Side-chain edits in a minibinder for a bacterial YhcH/YjgK/YiaL family protein

The starting design is an 82-residue helical minibinder that sits against a bacterial YhcH/YjgK/YiaL family protein, meeting mostly loops and strands. All structures and binding changes described here are computed predictions, not experimental observations.

Target: MIYGALGDIEEYRGMLKGLDVLIDWLEENDPAELEVGSHPILGDKVYANVMAPTTRSEAEAHYETHQRYHDLQIDVEGREAFKVATGSLTPVQEFDEKDDYDLVDSDASIAGDLADDKFALFVAGEPHMPTLEFSGDGAQPVKKICFKLLADAYWEE

Starting design: GLSIKEKGIELLNLIEEAVEEDPNYRQREEEIKKEIKEIKEKIKNGELSEEEAKKAVLRLAHILDVGHPSPVLPEVEKYAKQ

This is the structural model for those sequences.
Amino acid sequence: MIYGALGDIEEYRGMLKGLDVLIDWLEENDPAELEVGSHPILGDKVYANVMAPTTRSEAEAHYETHQRYHDLQIDVEGREAFKVATGSLTPVQEFDEKDDYDLVDSDASIAGDLADDKFALFVAGEPHMPTLEFSGDGAQPVKKICFKLLADAYWEE
Amino acid sequence: GLSIKEKGIELLNLIEEAVEEDPNYRQREEEIKKEIKEIKEKIKNGELSEEEAKKAVLRLAHILDVGHPSPVLPEVEKYAKQ
């Protein structure tokens, strides 16, 4: 996970091909202006999924992982918490190649949030649980973006 | 009550309604509805065991929940555990 203020994202230039594309895109575009839905940035290699969900409790959620894409997630309206699994993984759903995900549970985690214009980049293979209730807020609507960044291993396929 | 296969079809209908009414799924609506139709037909034609039907319905509910929580998921998880 790379986790920090969105305003500092330039400091991570050179780490991932998809991240460099997104950093360039952010210099010219305001992500808050995107409507709900999927928006290409560079074909299938970099795109934005804009969603308007309601946050949920951890008891109602599972960790997700991806194999082909990294997730860089931000909130553009509202705020959410997230967890990243650090413990043993128990399968919940087998890997779905079409949608590039599986689901797992875990007995240990670290926690964070996307408040205060933060971003979290969850790398491919990293079990993460976003869209959780922010402390004290309960279930709340959020408008969020998951930027999908094709992992370097698949960039030339 | 409903059999496992009849309950699975009922839950697939609820998933379809959620997809049709929720703007978060607008771009994937036709894709998801096609998959729902295929699973319903396999259940009706006896091509899926009860355990296979539970897994297929659960997988669809999880697709809808990844990145966007769905109120259908708790009922589907209960169904899959029967």

The binder's third helix and the loop after it lie against target Q93, L103, Y101 and P53, while an earlier loop hydrogen-bonds to the target's backbone. Binder R28, E31, R59 and D65 form salt bridges with target D99, K98, D96 and R56, respectively. Each design below is made from, and compared with, the best design so far.

Binder H62, in the third helix, hydrogen-bonds to target Q93 and rests against it and L103. Will the target be bound less tightly after H62L?

Prediction: Yes, less tightly. The variant cannot be placed reliably on the target. Leucine keeps a nonpolar surface but cannot make the hydrogen bond, which probably matters here.

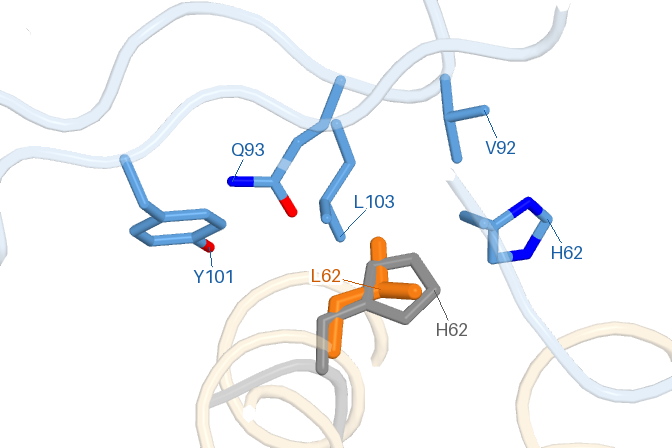
H62L near target Q93 and L103, with the old side chain gray, the new one orange and target residues blue. The close-ups each come from a single predicted structure, whose polar contacts are dashed; some don't hold up in repeat predictions, and the text doesn't count them.

Binder R28, in a loop, forms a salt bridge with target D99. Would R28V hurt the binder's grip?

Prediction: Yes, it would weaken binding. No dependable bound arrangement emerges, plausibly because valine has neither the charge nor the reach to pair with the aspartate.

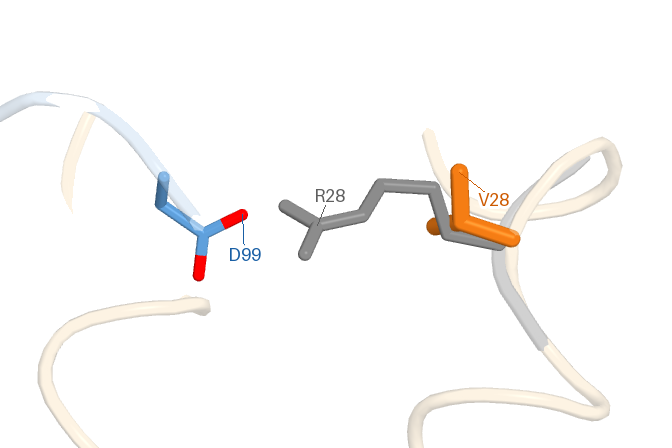
R28V laid onto the earlier design's pose, beside target D99.

Binder L73, in the fourth helix, only grazes target E60. Is L73F deleterious to binding?

Prediction: No, it is about neutral. Phenylalanine finds no lasting contact, suggesting that this position contributes little in the starting design.

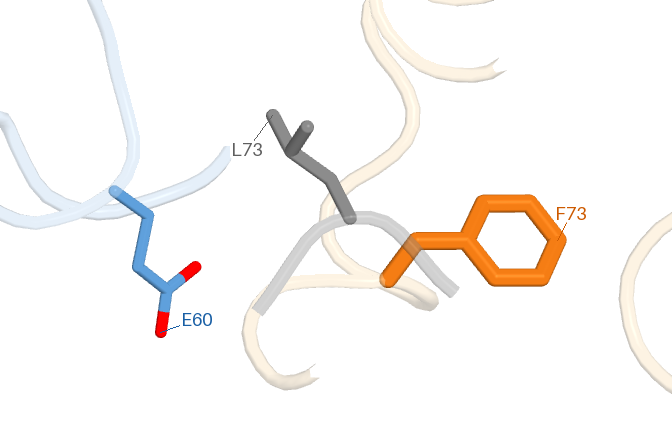
L73F beside target E60.

L73N puts a small polar side chain in place of that same leucine near target E60. Will binding be looser?

Prediction: No, about equally tight. Asparagine has no steady partner, and binder I63 stops resting against target Y101, apparently at little cost.

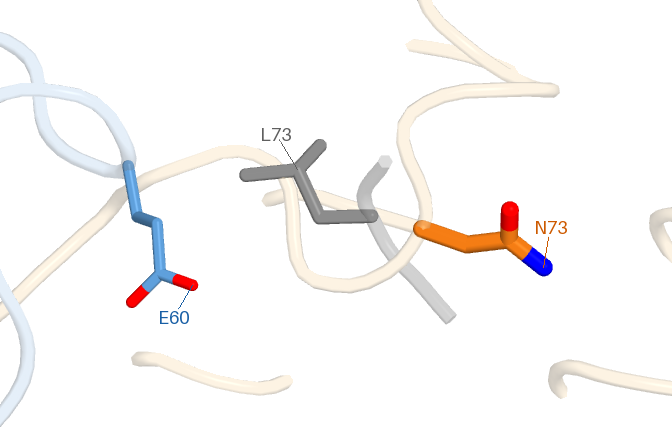
L73N beside target E60.

Binder P69, in the loop after the third helix, nestles against target P53, R56 and T131. Would P69Y hurt the grip?

Prediction: No, binding should hold steady. Tyrosine touches only target R56, where its broad ring may make up for the lost contacts.

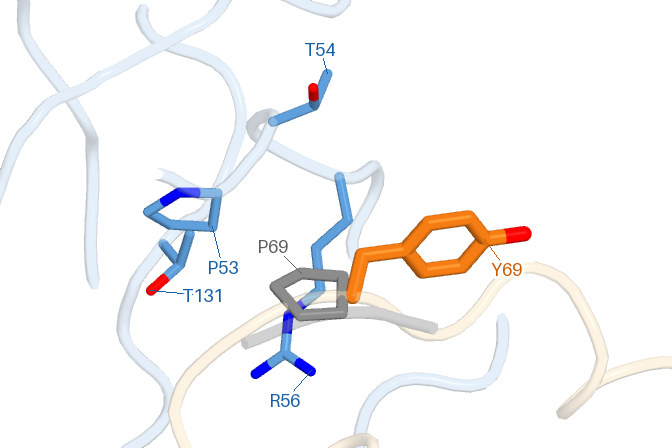
P69Y among target P53, R56 and T131.

R28Y replaces the binder's salt-bridge partner for target D99 with an aromatic residue. Is it deleterious?

Prediction: Yes, deleterious. How the variant sits is uncertain. Since both small valine and large tyrosine fall short, the missing positive charge is the likely cause.

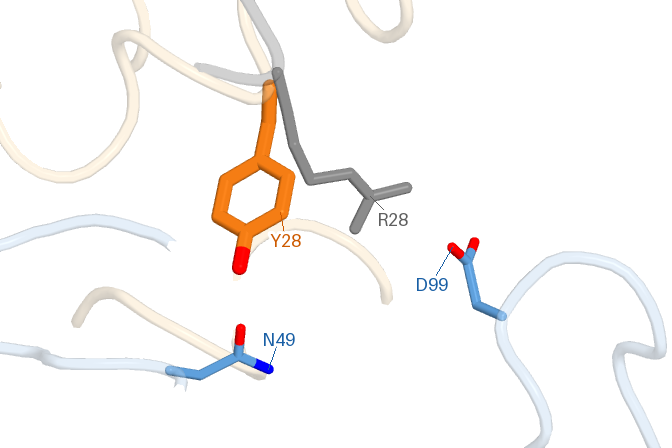
R28Y laid onto the earlier design's pose, near target N49 and D99.

Binder D65, at the end of the third helix, pairs with target R56. Will the target be held less tightly after D65P?

Prediction: Yes, less tightly. The complex has no well-defined arrangement. Proline removes the charge and constrains the backbone, and either could be responsible.

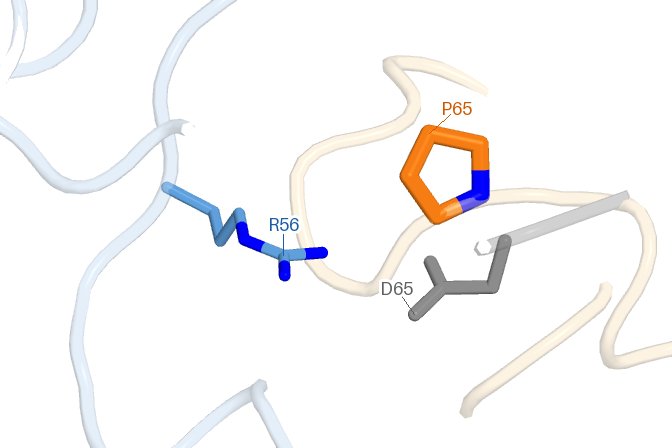
D65P laid onto the earlier design's pose, beside target R56.

Binder E31, in the second helix, forms a salt bridge with target K98. Would E31Q loosen the binder's hold?

Prediction: Yes, it would weaken binding. The binder's placement becomes unreliable. Glutamine is nearly the same shape as glutamate, so the negative charge seems to be what counts.

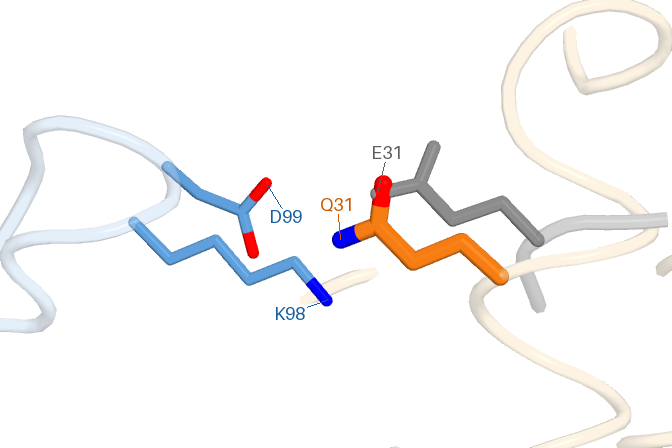
E31Q near target K98 and D99.

Binder V66, a loop residue, leans on target Y101. Is V66I harmful to binding?

Prediction: No, it is roughly neutral. Isoleucine meets the same ring, and its extra carbon appears to add little.

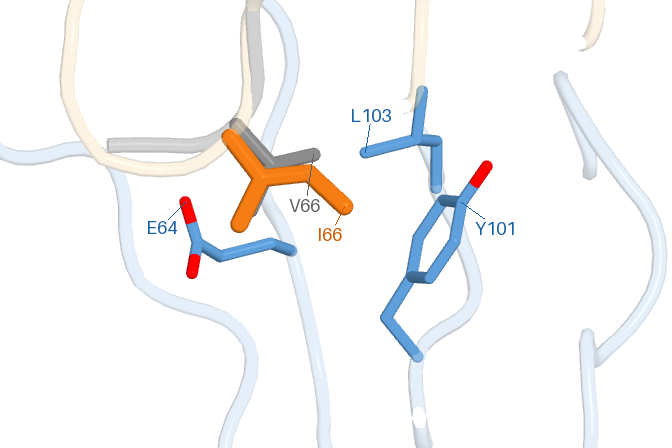
V66I among target E64, Y101 and L103.

Binder H68, in the same loop, lies against target P53. Will the target be bound less tightly after H68N?

Prediction: No, about as tightly. The smaller asparagine just brushes the proline, suggesting that close packing here is dispensable.

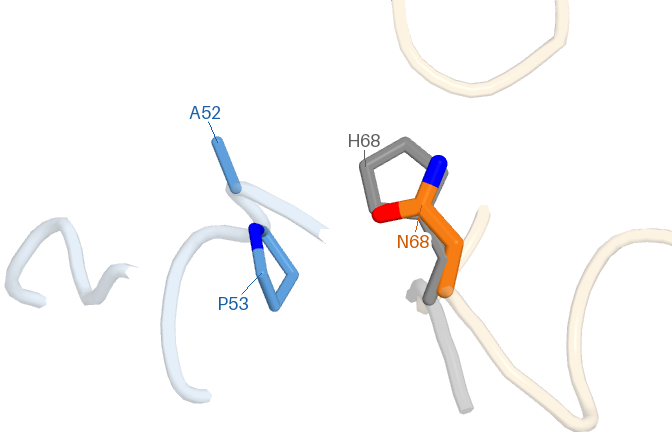
H68N beside target A52 and P53.

Binder Q27, in the earlier loop, rests on target G37 and S38 and hydrogen-bonds to the latter's backbone. Would Q27D hurt the grip?

Prediction: No, binding should stay much the same. Aspartate gives up the packing but keeps the hydrogen bond, which may be the more useful contact. The starting design remains the best design so far.

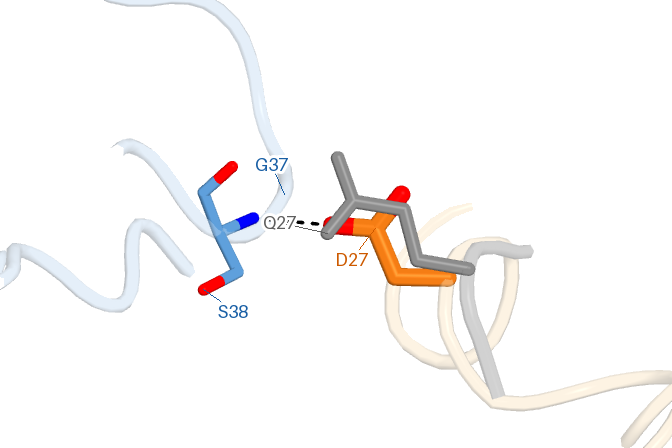
Q27D beside target G37 and S38.

Binder I63, in the third helix, sits against target Y101 and hydrogen-bonds to it through its own backbone. Is I63R deleterious?

Prediction: No; it is highly advantageous. Arginine keeps both contacts, lies along target D99 and forms salt bridges with target D96 and D99. Its long stem and charged tip probably suit this aromatic and acidic patch, outweighing the nearby positive charge of target K98 and the loss of binder R59's bridge to target D96. This becomes the best design so far, and I63R is carried forward.

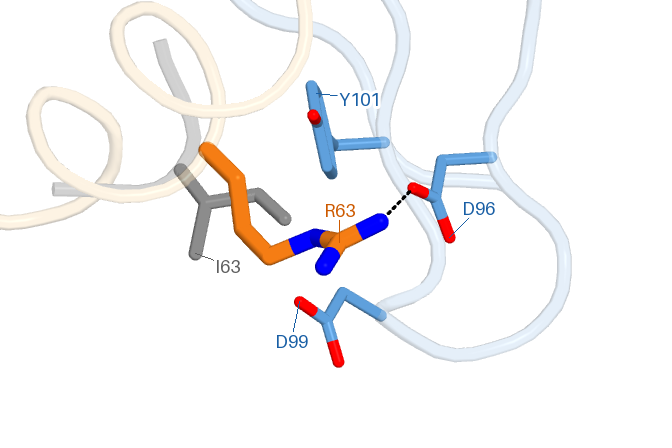
I63R among target D96, D99 and Y101.

With I63R in place, binder L73 lightly touches target R56, E60 and H62. Will the target be bound less tightly after L73N in this setting?

Prediction: Yes, less tightly. Asparagine skims only target E60, and binder E77 no longer rests against target H62. The edit was neutral earlier, so the leucine's light contacts may count for more in this design.

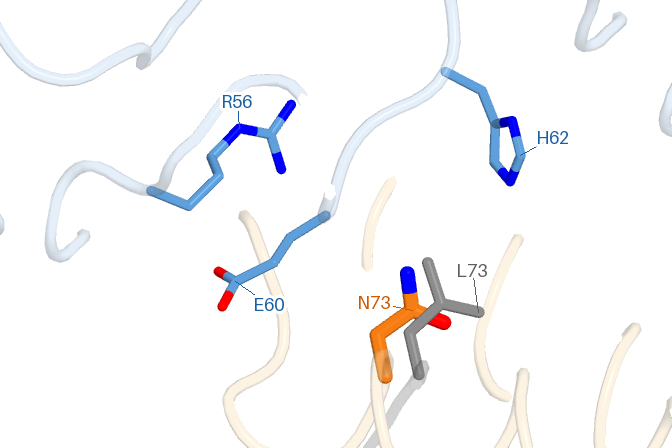
L73N near target R56, E60 and H62.

L73R puts a positive charge where the leucine brushes target R56, E60 and H62. Would it hurt the grip?

Prediction: Yes, it would weaken binding greatly. Arginine hydrogen-bonds to target H62 and the backbone of target E60, but comes close to target R56. Repulsion between the two arginines likely outweighs the new bonds.

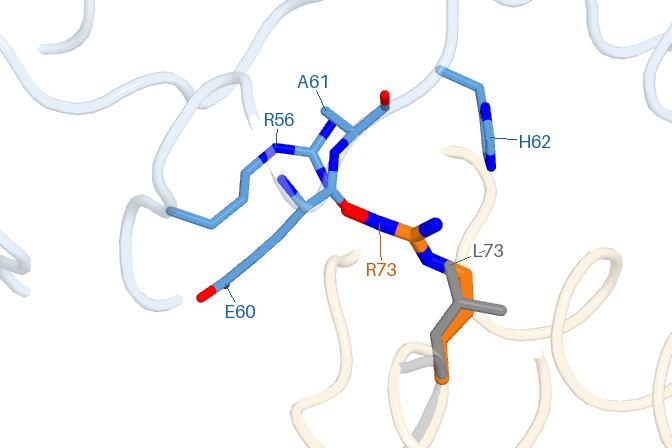
L73R near target R56, E60 and H62.

In the design carrying I63R, binder Q27 touches target G37 and hydrogen-bonds to the backbone of target S38. Is Q27D deleterious here?

Prediction: No; it is advantageous. Aspartate again keeps only the hydrogen bond, so its own contacts do not explain why a previously neutral edit helps. Elsewhere, binder R59 regains its bridge to target D96 and binder H62 meets target V92, although binder E31 nears the like-charged target D99. A small shift across the interface may be responsible. Q27D is kept in the best design so far.

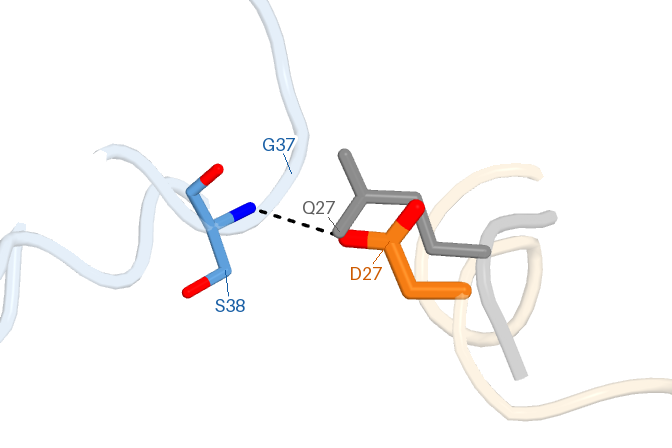
Q27D with target G37 and S38.

Binder N24, in the earlier loop, lies against target M51 and A52 and hydrogen-bonds to the latter's backbone. Will the target be held less tightly after N24Y?

Prediction: Yes, less tightly. Tyrosine retains only the contact with target M51. Binder P23 now touches target V36, but binder D27 loses its bond to target S38 and binder H62 parts from target V92. The bulky ring probably displaces the loop.

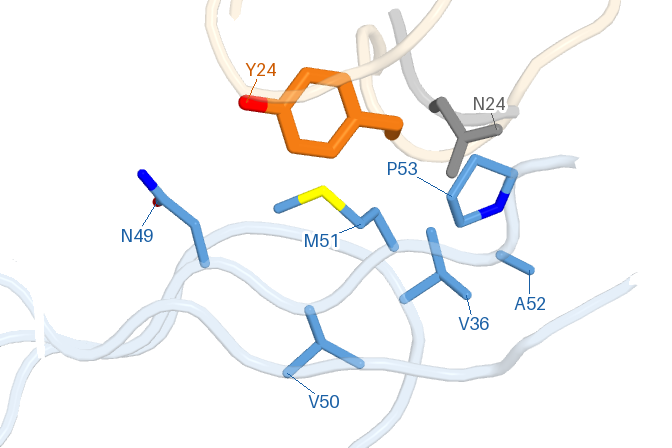
N24Y near target V36, M51 and A52.

The best design overall carries I63R and Q27D. It is predicted to bind far better than the start, with a confidently modelled interface.

Final design: GLSIKEKGIELLNLIEEAVEEDPNYRDREEEIKKEIKEIKEKIKNGELSEEEAKKAVLRLAHRLDVGHPSPVLPEVEKYAKQ

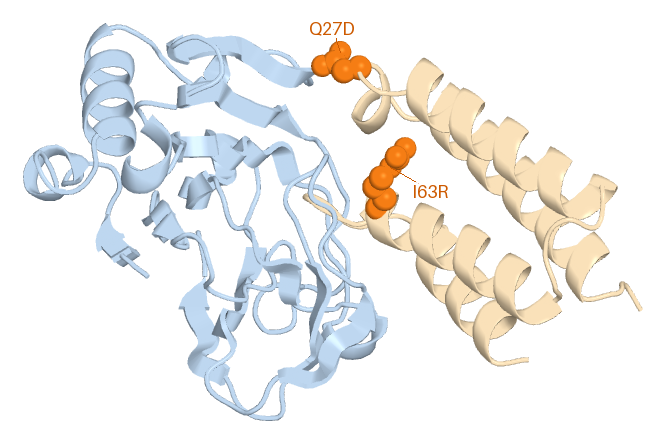
The whole final complex, with the target pale blue, the binder pale orange and binder D27 and R63 as orange spheres.

The predictions favor a binder that matches the charges of the target loop containing D96, K98 and D99. That means arginine at binder positions 28 and 63, the latter also lying against target Y101, and glutamate at 31. They also favor binder D65 opposite target R56, a hydrogen-bonding histidine at binder position 62 beside target Q93, and compact polar residues facing the target's backbone: asparagine at 24 and, alongside R63, aspartate at 27.

Binder positions 66, 68 and 69 tolerate the edits tried in the starting design, while 73 is best left as leucine once R63 is present. The predictions argue against neutralizing the salt-bridging residues at binder positions 28, 31 and 65, putting a bulky ring at 24, or placing a positive charge at 73, next to target R56.